# Fitting a minibinder to a bacterial globin

The target is a globin from Thioalkalivibrio, possibly one domain of a larger protein. The site spans several helices and nearby loops, including the N-terminal segment.

Target sequence: MKRTLQPLCDKIGHERIKAVIHAFYGKLRSDAQLGHFFAHIEDFSSHEARISDFWYTAMGGRLEHPPQVDMVGKHFPLGIQDADIDRWLEHFRATTAEHLEPGLAEQWVFMAEGIAGRLRQIVVHHQLR

Starting minibinder, 63 residues: DPDRDEAQLDSVRAAYKAEGVKDSEKVYREFAKEVRAKRASGEKLDFDDVEEIAQRYADKADQ

Backbone model:
């Protein structure tokens, strides 16, 4: 018997994705270690919408104009360190756990860890180790 | 967008595990190898194309 894989975007839903991203950015902006990385953003509502749409499409969602976000490349010039990435993931795990069933939270956190892992490689390379 | 492309592959990897695909890590590696090879050859894969490939490898694993 064959099964059909259900995309994560359908299991979570676009509205819950937006809610998680909004709550997540609230934690990031108020964090003493991370808040300064977001000082340059004028329209946070628009920024959060772009990030939400990034995750929605990464999870199999369809949009006419998927956002161009460059999650890893845009963080390179900001001077992000391993400790900042650890704190970022800590907030991501907490926020998904607060909003989603454990299995869904786990799947989304796994995706976020992939982005974080790629960013760590850039940080290590840049530090000339 | 390379970050979205890789995040999509991560989503498939997580889906295989969550849905109980037998030997899900091996299935994922074979799936990802095909997708990356097609993209390296210049083939443009949209999300439906990638999901169709993902489903094919899941179906093979169930045989």
């Amino acid at each position: 018997m064959k099964r059909t894989l259900q995309p994560l975007c359908d299991k979570i839903g676009h509205e819950r994705i937006k809610a998680v991203i909004h709550a997540f950015y609230g934690k990031l902006r108020s964090d003493a270690q991370l808040g300064h990385f977001f000082a340059h953003i004028e329209d946070f509502s628009s920024h959060e919408a772009r990030i939400s749409d990034f995750w929605y499409t990464a999870m199999g969602g369809r949009l006419e104009h998927p956002p161009q976000v460059d999650m890893v490349g845009k963080h390179f010039p900001l001077g992000i360190q391993d400790a900042d990435i650890d704190r970022w993931l800590e907030h991501f795990r907490a926020t998904t756990a607060e909003h989603l069933e454990p299995g869904l939270a786990e799947q989304w956190v796994f995706m976020a860890e992939g982005i974080a892992g790629r960013l760590r490689q850039i940080v290590v390379h840049h530090q000339l180790r | 967008d390379p970050d979205r492309d890789e995040a999509q592959l991560d989503s498939v990897r997580a889906a295989y595990k969550a849905e109980g695909v037998k030997d899900s890590e091996k299935v994922y590696r074979e799936f990802a190898k095909e997708v990356r090879a097609k993209r390296a050859s210049g083939e443009k894969l949209d999300f439906d194309d990638v999901e169709e490939i993902a489903q094919r490898y899941a179906d093979k694993a169930d045989q």

All structures and binding effects here are computed, and only experiments could confirm them. Each design modifies the working design, meaning the best so far. Substitutions are always in the binder, and each contact names the binder residue first and its target partners second.

## Helix 1 and the target's helical face

Problem: E6 touches R118, D10 meets F110 and M111 and salt-bridges R118, and D48 pairs with R62. Is binding lost with E6D+D10S+D48T?

Solution: Yes, predicted binding declines sharply. D6 gains a bridge to R118, but S10 keeps only M111 and T48 hardly reaches R62. The new bridge apparently cannot repay these losses.

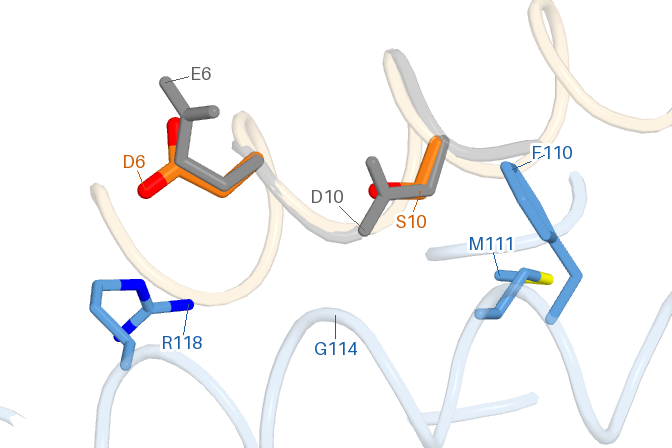
D10S and E6D beside target F110, M111 and R118, with old side chains gray, new ones orange and target residues blue. In every panel, a dashed line is a polar contact in that particular model; the text goes by what most predictions agree on, which may be fewer bonds.

Problem: D10 still bridges R118, while A15 grazes Q107 and binder A58 grazes L5. Would D10F+A15L+A58M bind better or worse?

Solution: Better; predicted binding improves, and this becomes the working design. F10 lies against M111 and G114, L15 reaches L8 and K11, and M58 meets R3 and L5. Added nonpolar contact probably outweighs the lost bridge, though no single substitution can claim the credit.

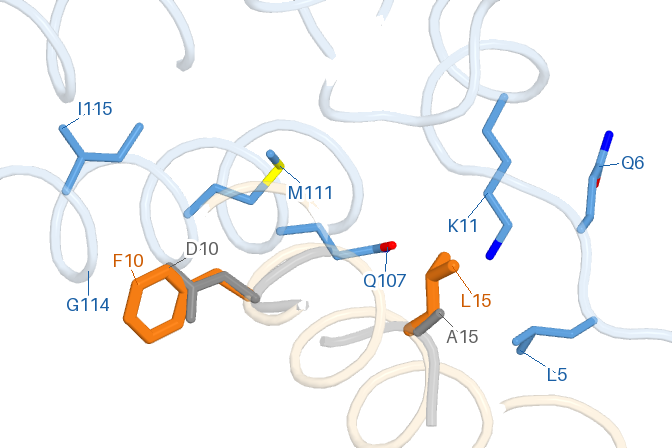
D10F and A15L with target K11, M111 and G114.

Problem: K17 forms a salt bridge with E106. Does K17R gain or lose affinity?

Solution: It gains predicted affinity and is carried forward. R17 keeps the bridge and also rests on F110, plausibly because its flat guanidinium group suits an aromatic neighbor.

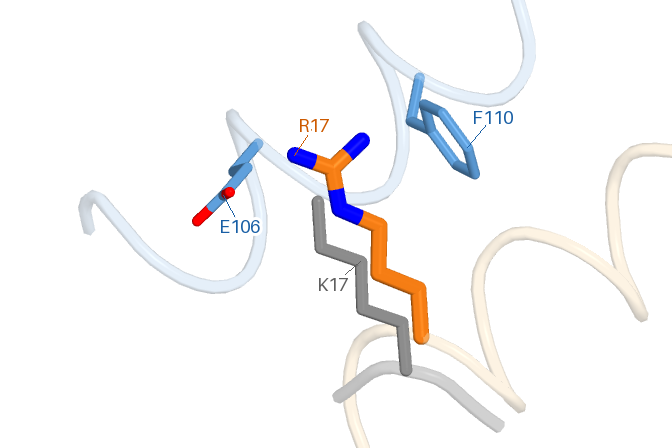
K17R with target E106 and F110.

## The target's F54–A58 patch and its surroundings

Problem: R4 contacts F54, T57, A58 and P66, and hydrogen-bonds to T57 and the P67 backbone. L15 touches L8 and K11, and loop residue V21 skims R3. Is binding lost with R4K+L15A+V21L?

Solution: Yes, modelled binding falls steeply. K4 retains T57 and A58 without the hydrogen bonds, A15 loses both partners, and L21 remains marginal. Lysine's fewer donors and alanine's shorter reach may both matter.

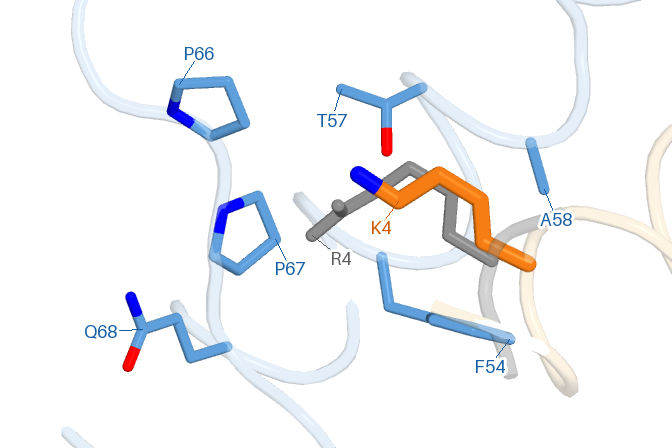
R4K with target F54, T57, A58 and P67.

Problem: A7 sits against F54 and I115. Suppose we are considering ordering A7V: does it bind better or worse?

Solution: Far worse, by prediction. V7 adds contact with A58, but D3 loses F54 and R4 loses its packing against T57. The branched side chain probably crowds a snug spot and displaces its neighbors.

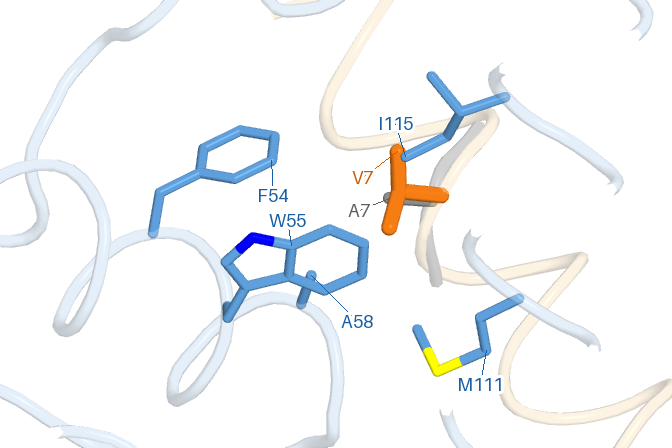
A7V with target F54, A58 and I115.

Problem: E6 touches R118, A14 meets Q107 and F110, and F47 in helix 3 covers P7, M59 and G60. Does E6D+A14G+F47E gain or lose affinity?

Solution: It loses predicted affinity. D6 and G14 scarcely reach their partners and E47 keeps only G60, although D46 gains a bridge to R62. Reduced packing and glycine's poor helix propensity are plausible causes.

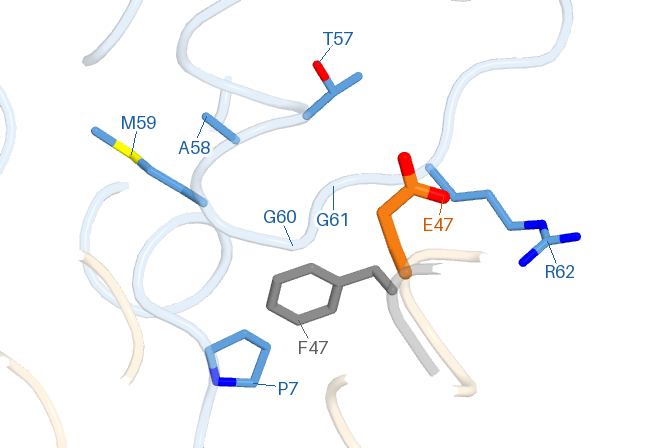
F47E with target P7, M59 and G60.

Problem: F10 now covers M111, G114 and I115, L15 meets L8 and K11, and E51 brushes L5 and P7. Is binding lost with F10I+L15A+E51A?

Solution: Yes, computed binding declines greatly. I10 trades I115 for F110, A15 makes only glancing contacts, and A51 has no steady partner. Smaller side chains seem to leave nonpolar surface uncovered.

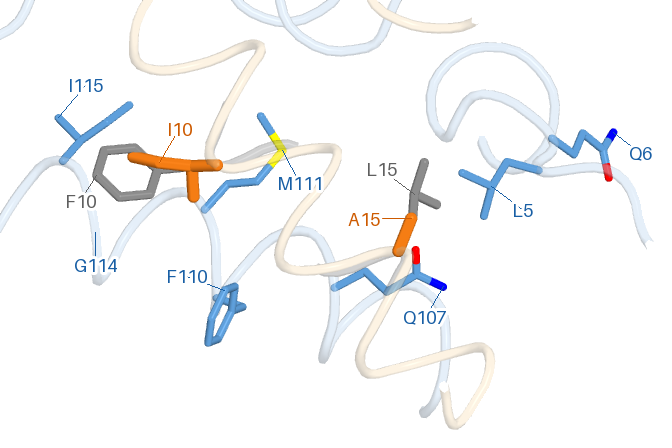
F10I and L15A with target L5, F110, M111 and I115.

Problem: R4 hydrogen-bonds to T57 and P67, R17 engages E106 and F110, and Q55 bonds to the backbone of R3 and L5. Would R4H+R17L+Q55H bind better or worse?

Solution: Much worse, in the model. H4 keeps T57 and bonds to the A58 backbone but loses P66 and P67. L17 has no stable contact, and H55 touches T4 and L5 without hydrogen bonds. The lost polar interactions probably share the blame.

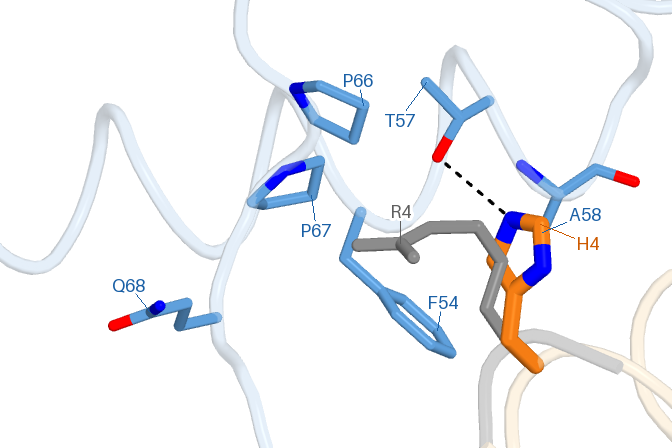
R4H with target T57, A58, P66 and P67.

## Along helix 1

Problem: F10 lies on M111, G114 and I115, L15 on L8 and K11, and A54 just reaches L5. Does F10Y+L15E+A54V gain or lose affinity?

Solution: It loses substantial predicted affinity. Y10 misses I115, E15 shifts to L5, and V54 stays peripheral. A hydroxyl and a charge may be costly on these largely nonpolar patches.

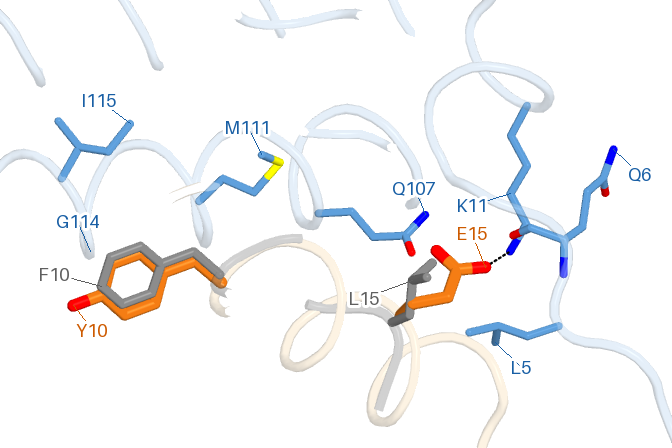
L15E and F10Y with target L5, K11, M111 and G114.

Problem: R17 pairs with E106 and leans on F110. Is binding lost with R17M?

Solution: Yes, expected binding drops sharply. M17 still touches F110 but cannot form the salt bridge, suggesting that positive charge matters here and packing alone is insufficient.

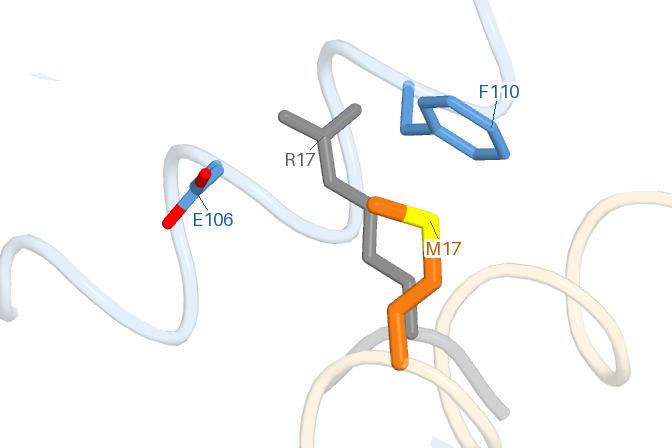
R17M with target E106 and F110.

Problem: E6 contacts R118, S11 contacts M111, and L15 reaches L8 and K11. If we order E6Q+S11T+L15V, should we expect better or worse binding?

Solution: Worse; predicted binding drops heavily. Q6 keeps R118, and T11 adds M59 and bonds to the A58 backbone, but V15 meets only L5. Shorter reach may be responsible, as may placing two beta-branched residues in a helix.

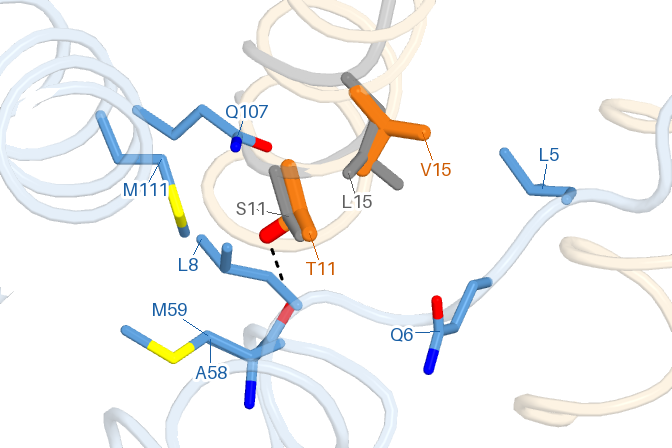
S11T and L15V with target L5, A58, M59 and M111.

Problem: D3 touches F54 and bonds to the M71 and V72 backbone, despite the like charge of nearby D70. R17 bridges E106, and D62 bridges R3. Does D3N+R17I+D62L gain or lose affinity?

Solution: It suffers a large predicted loss. N3 only skims the target, while I17 touches F110 and L62 touches R3 without charge pairing. Any relief of repulsion seems outweighed by the lost polar bonds.

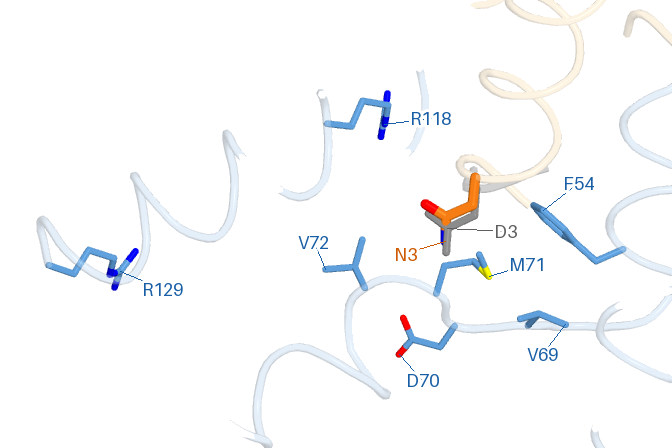
D3N with target F54, D70, M71 and V72.

Problem: P2 has no steady partner, L15 rests on L8 and K11, and A54 grazes L5. Is binding lost with P2R+L15A+A54G?

Solution: Yes, computed binding is far weaker. All the new residues make only faint contacts, and E19 loses its bridge to K11. Removing the leucine is again a suspect, although glycine could also loosen helix 3.

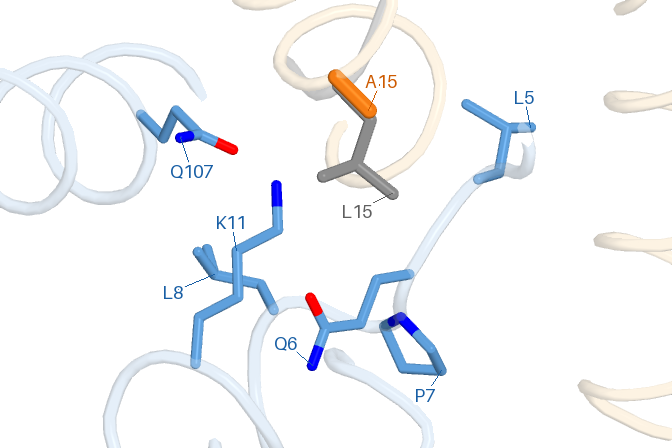
L15A with target L5, L8, K11 and Q107.

Problem: A18 rests against Q107. Would A18E bind better or worse?

Solution: Worse; modelled binding drops. E18 keeps Q107 but brings its negative charge close to E106, so repulsion is the likely cost.

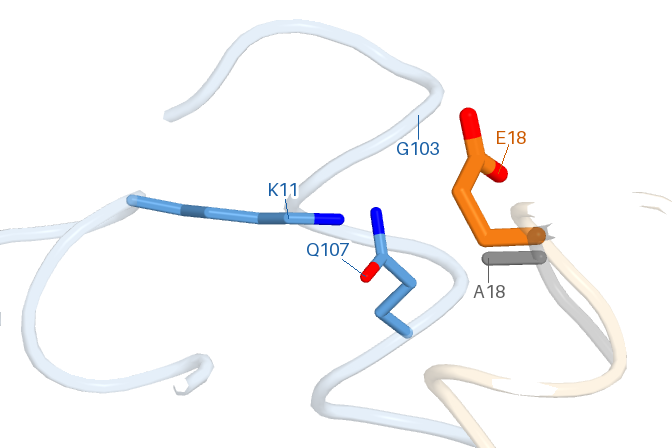
A18E with target K11, G103 and Q107.

## Helices 1 and 3 across the site

Problem: E51 brushes L5 and P7, while Y28 in helix 2 and K60 in helix 3 lack steady target contacts. Does Y28F+E51L+K60E gain or lose affinity?

Solution: It gains predicted affinity and becomes the working design. L51 settles onto L5 and P7, while F28 and E60 stay off the interface. The nonpolar match is a plausible explanation, but this design does not isolate it.

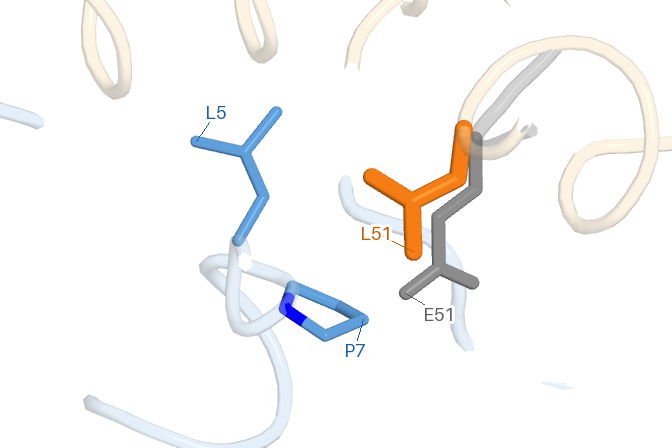
E51L with target L5 and P7.

Problem: E6 meets R118, Q8 meets A58, and loop residue D46 skims R62. Is binding lost with E6A+Q8L+D46S?

Solution: Yes, predicted binding declines. A6 retains R118, but L8 hardly reaches A58 and S46 has no lasting contact. Added hydrophobicity probably helps little without a surface to settle on.

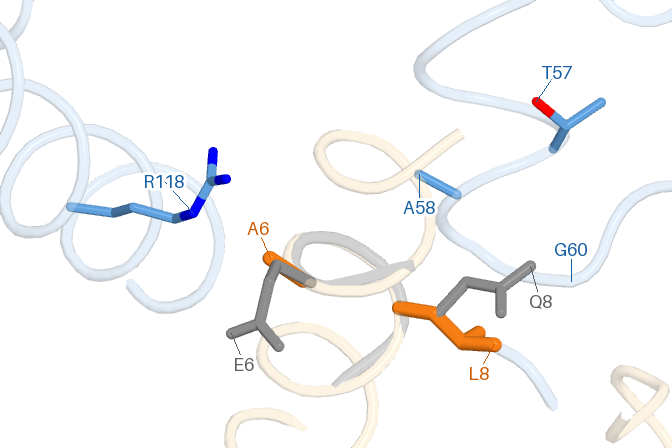
Q8L and E6A with target A58, G60 and R118.

Problem: Q8 touches A58, A14 touches Q107, and Q55 bonds to the R3 and L5 backbone. Would Q8R+A14R+Q55R bind better or worse?

Solution: Far worse, by prediction. No reliable bound arrangement emerges, so contacts cannot explain the result. Crowding or excess positive charge is only a guess.

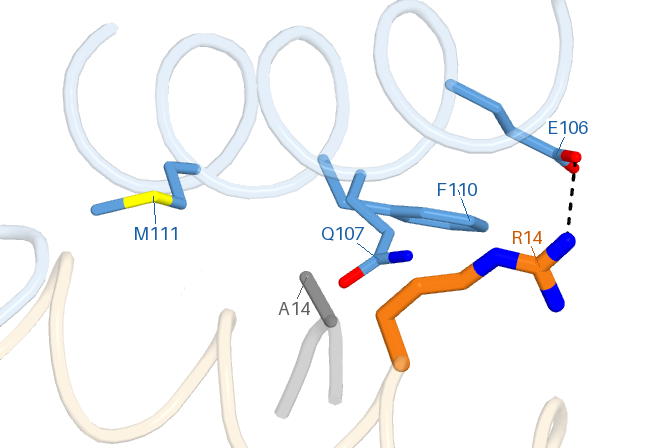
A14R with target E106, Q107 and F110.

Problem: F10 now contacts M111, G114, I115 and R118. Does F10R gain or lose affinity?

Solution: It loses computed affinity. R10 touches F110, M111 and G114 and bonds to the F110 backbone, yet loses I115 and R118. A7 also loses F54 and I115. An uncharged ring appears to seat this helix better.

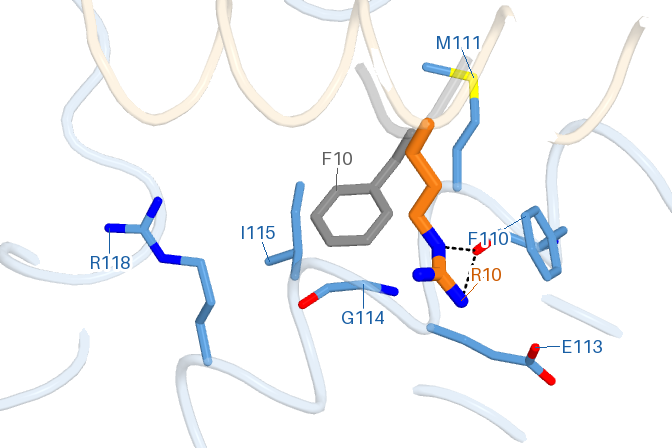
F10R with target F110, M111, G114 and I115.

## The whole interface

The best design carries D10F+A15L+K17R+Y28F+E51L+A58M+K60E. It is predicted to bind far better than the start, with a confidently modelled interface.

Final sequence: DPDRDEAQLFSVRALYRAEGVKDSEKVFREFAKEVRAKRASGEKLDFDDVLEIAQRYMDEADQ

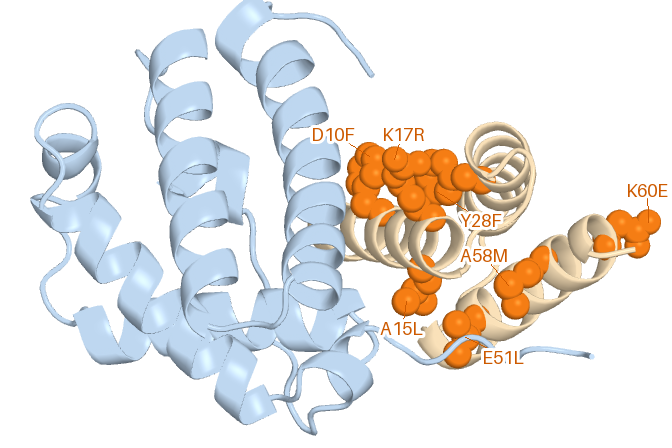
The final complex, with the target pale blue, the binder pale orange and side chains that differ from the start as orange spheres.

Along helix 1, the predictions favor phenylalanine at 10 against target M111, G114 and I115, a small alanine at 7, and arginine at 17 beside target F110 and E106, although that salt bridge is not seen in the final model. Leucine at 15 also appears favored, reaching target L8 and K11.

On helix 3, they favor nonpolar F47, L51 and M58 along the target's N-terminal segment. Around this core sit polar anchors: R4 and Q55 bond to target backbone, while D48 and D62 pair with target R62 and R3. These preferences, like that at 15, rest on combined substitutions and are less certain.

The predictions argue against extra bulk at binder position 7, charge at 10, a shorter or acidic residue at 15, a neutral one at 17, and an acid at 18.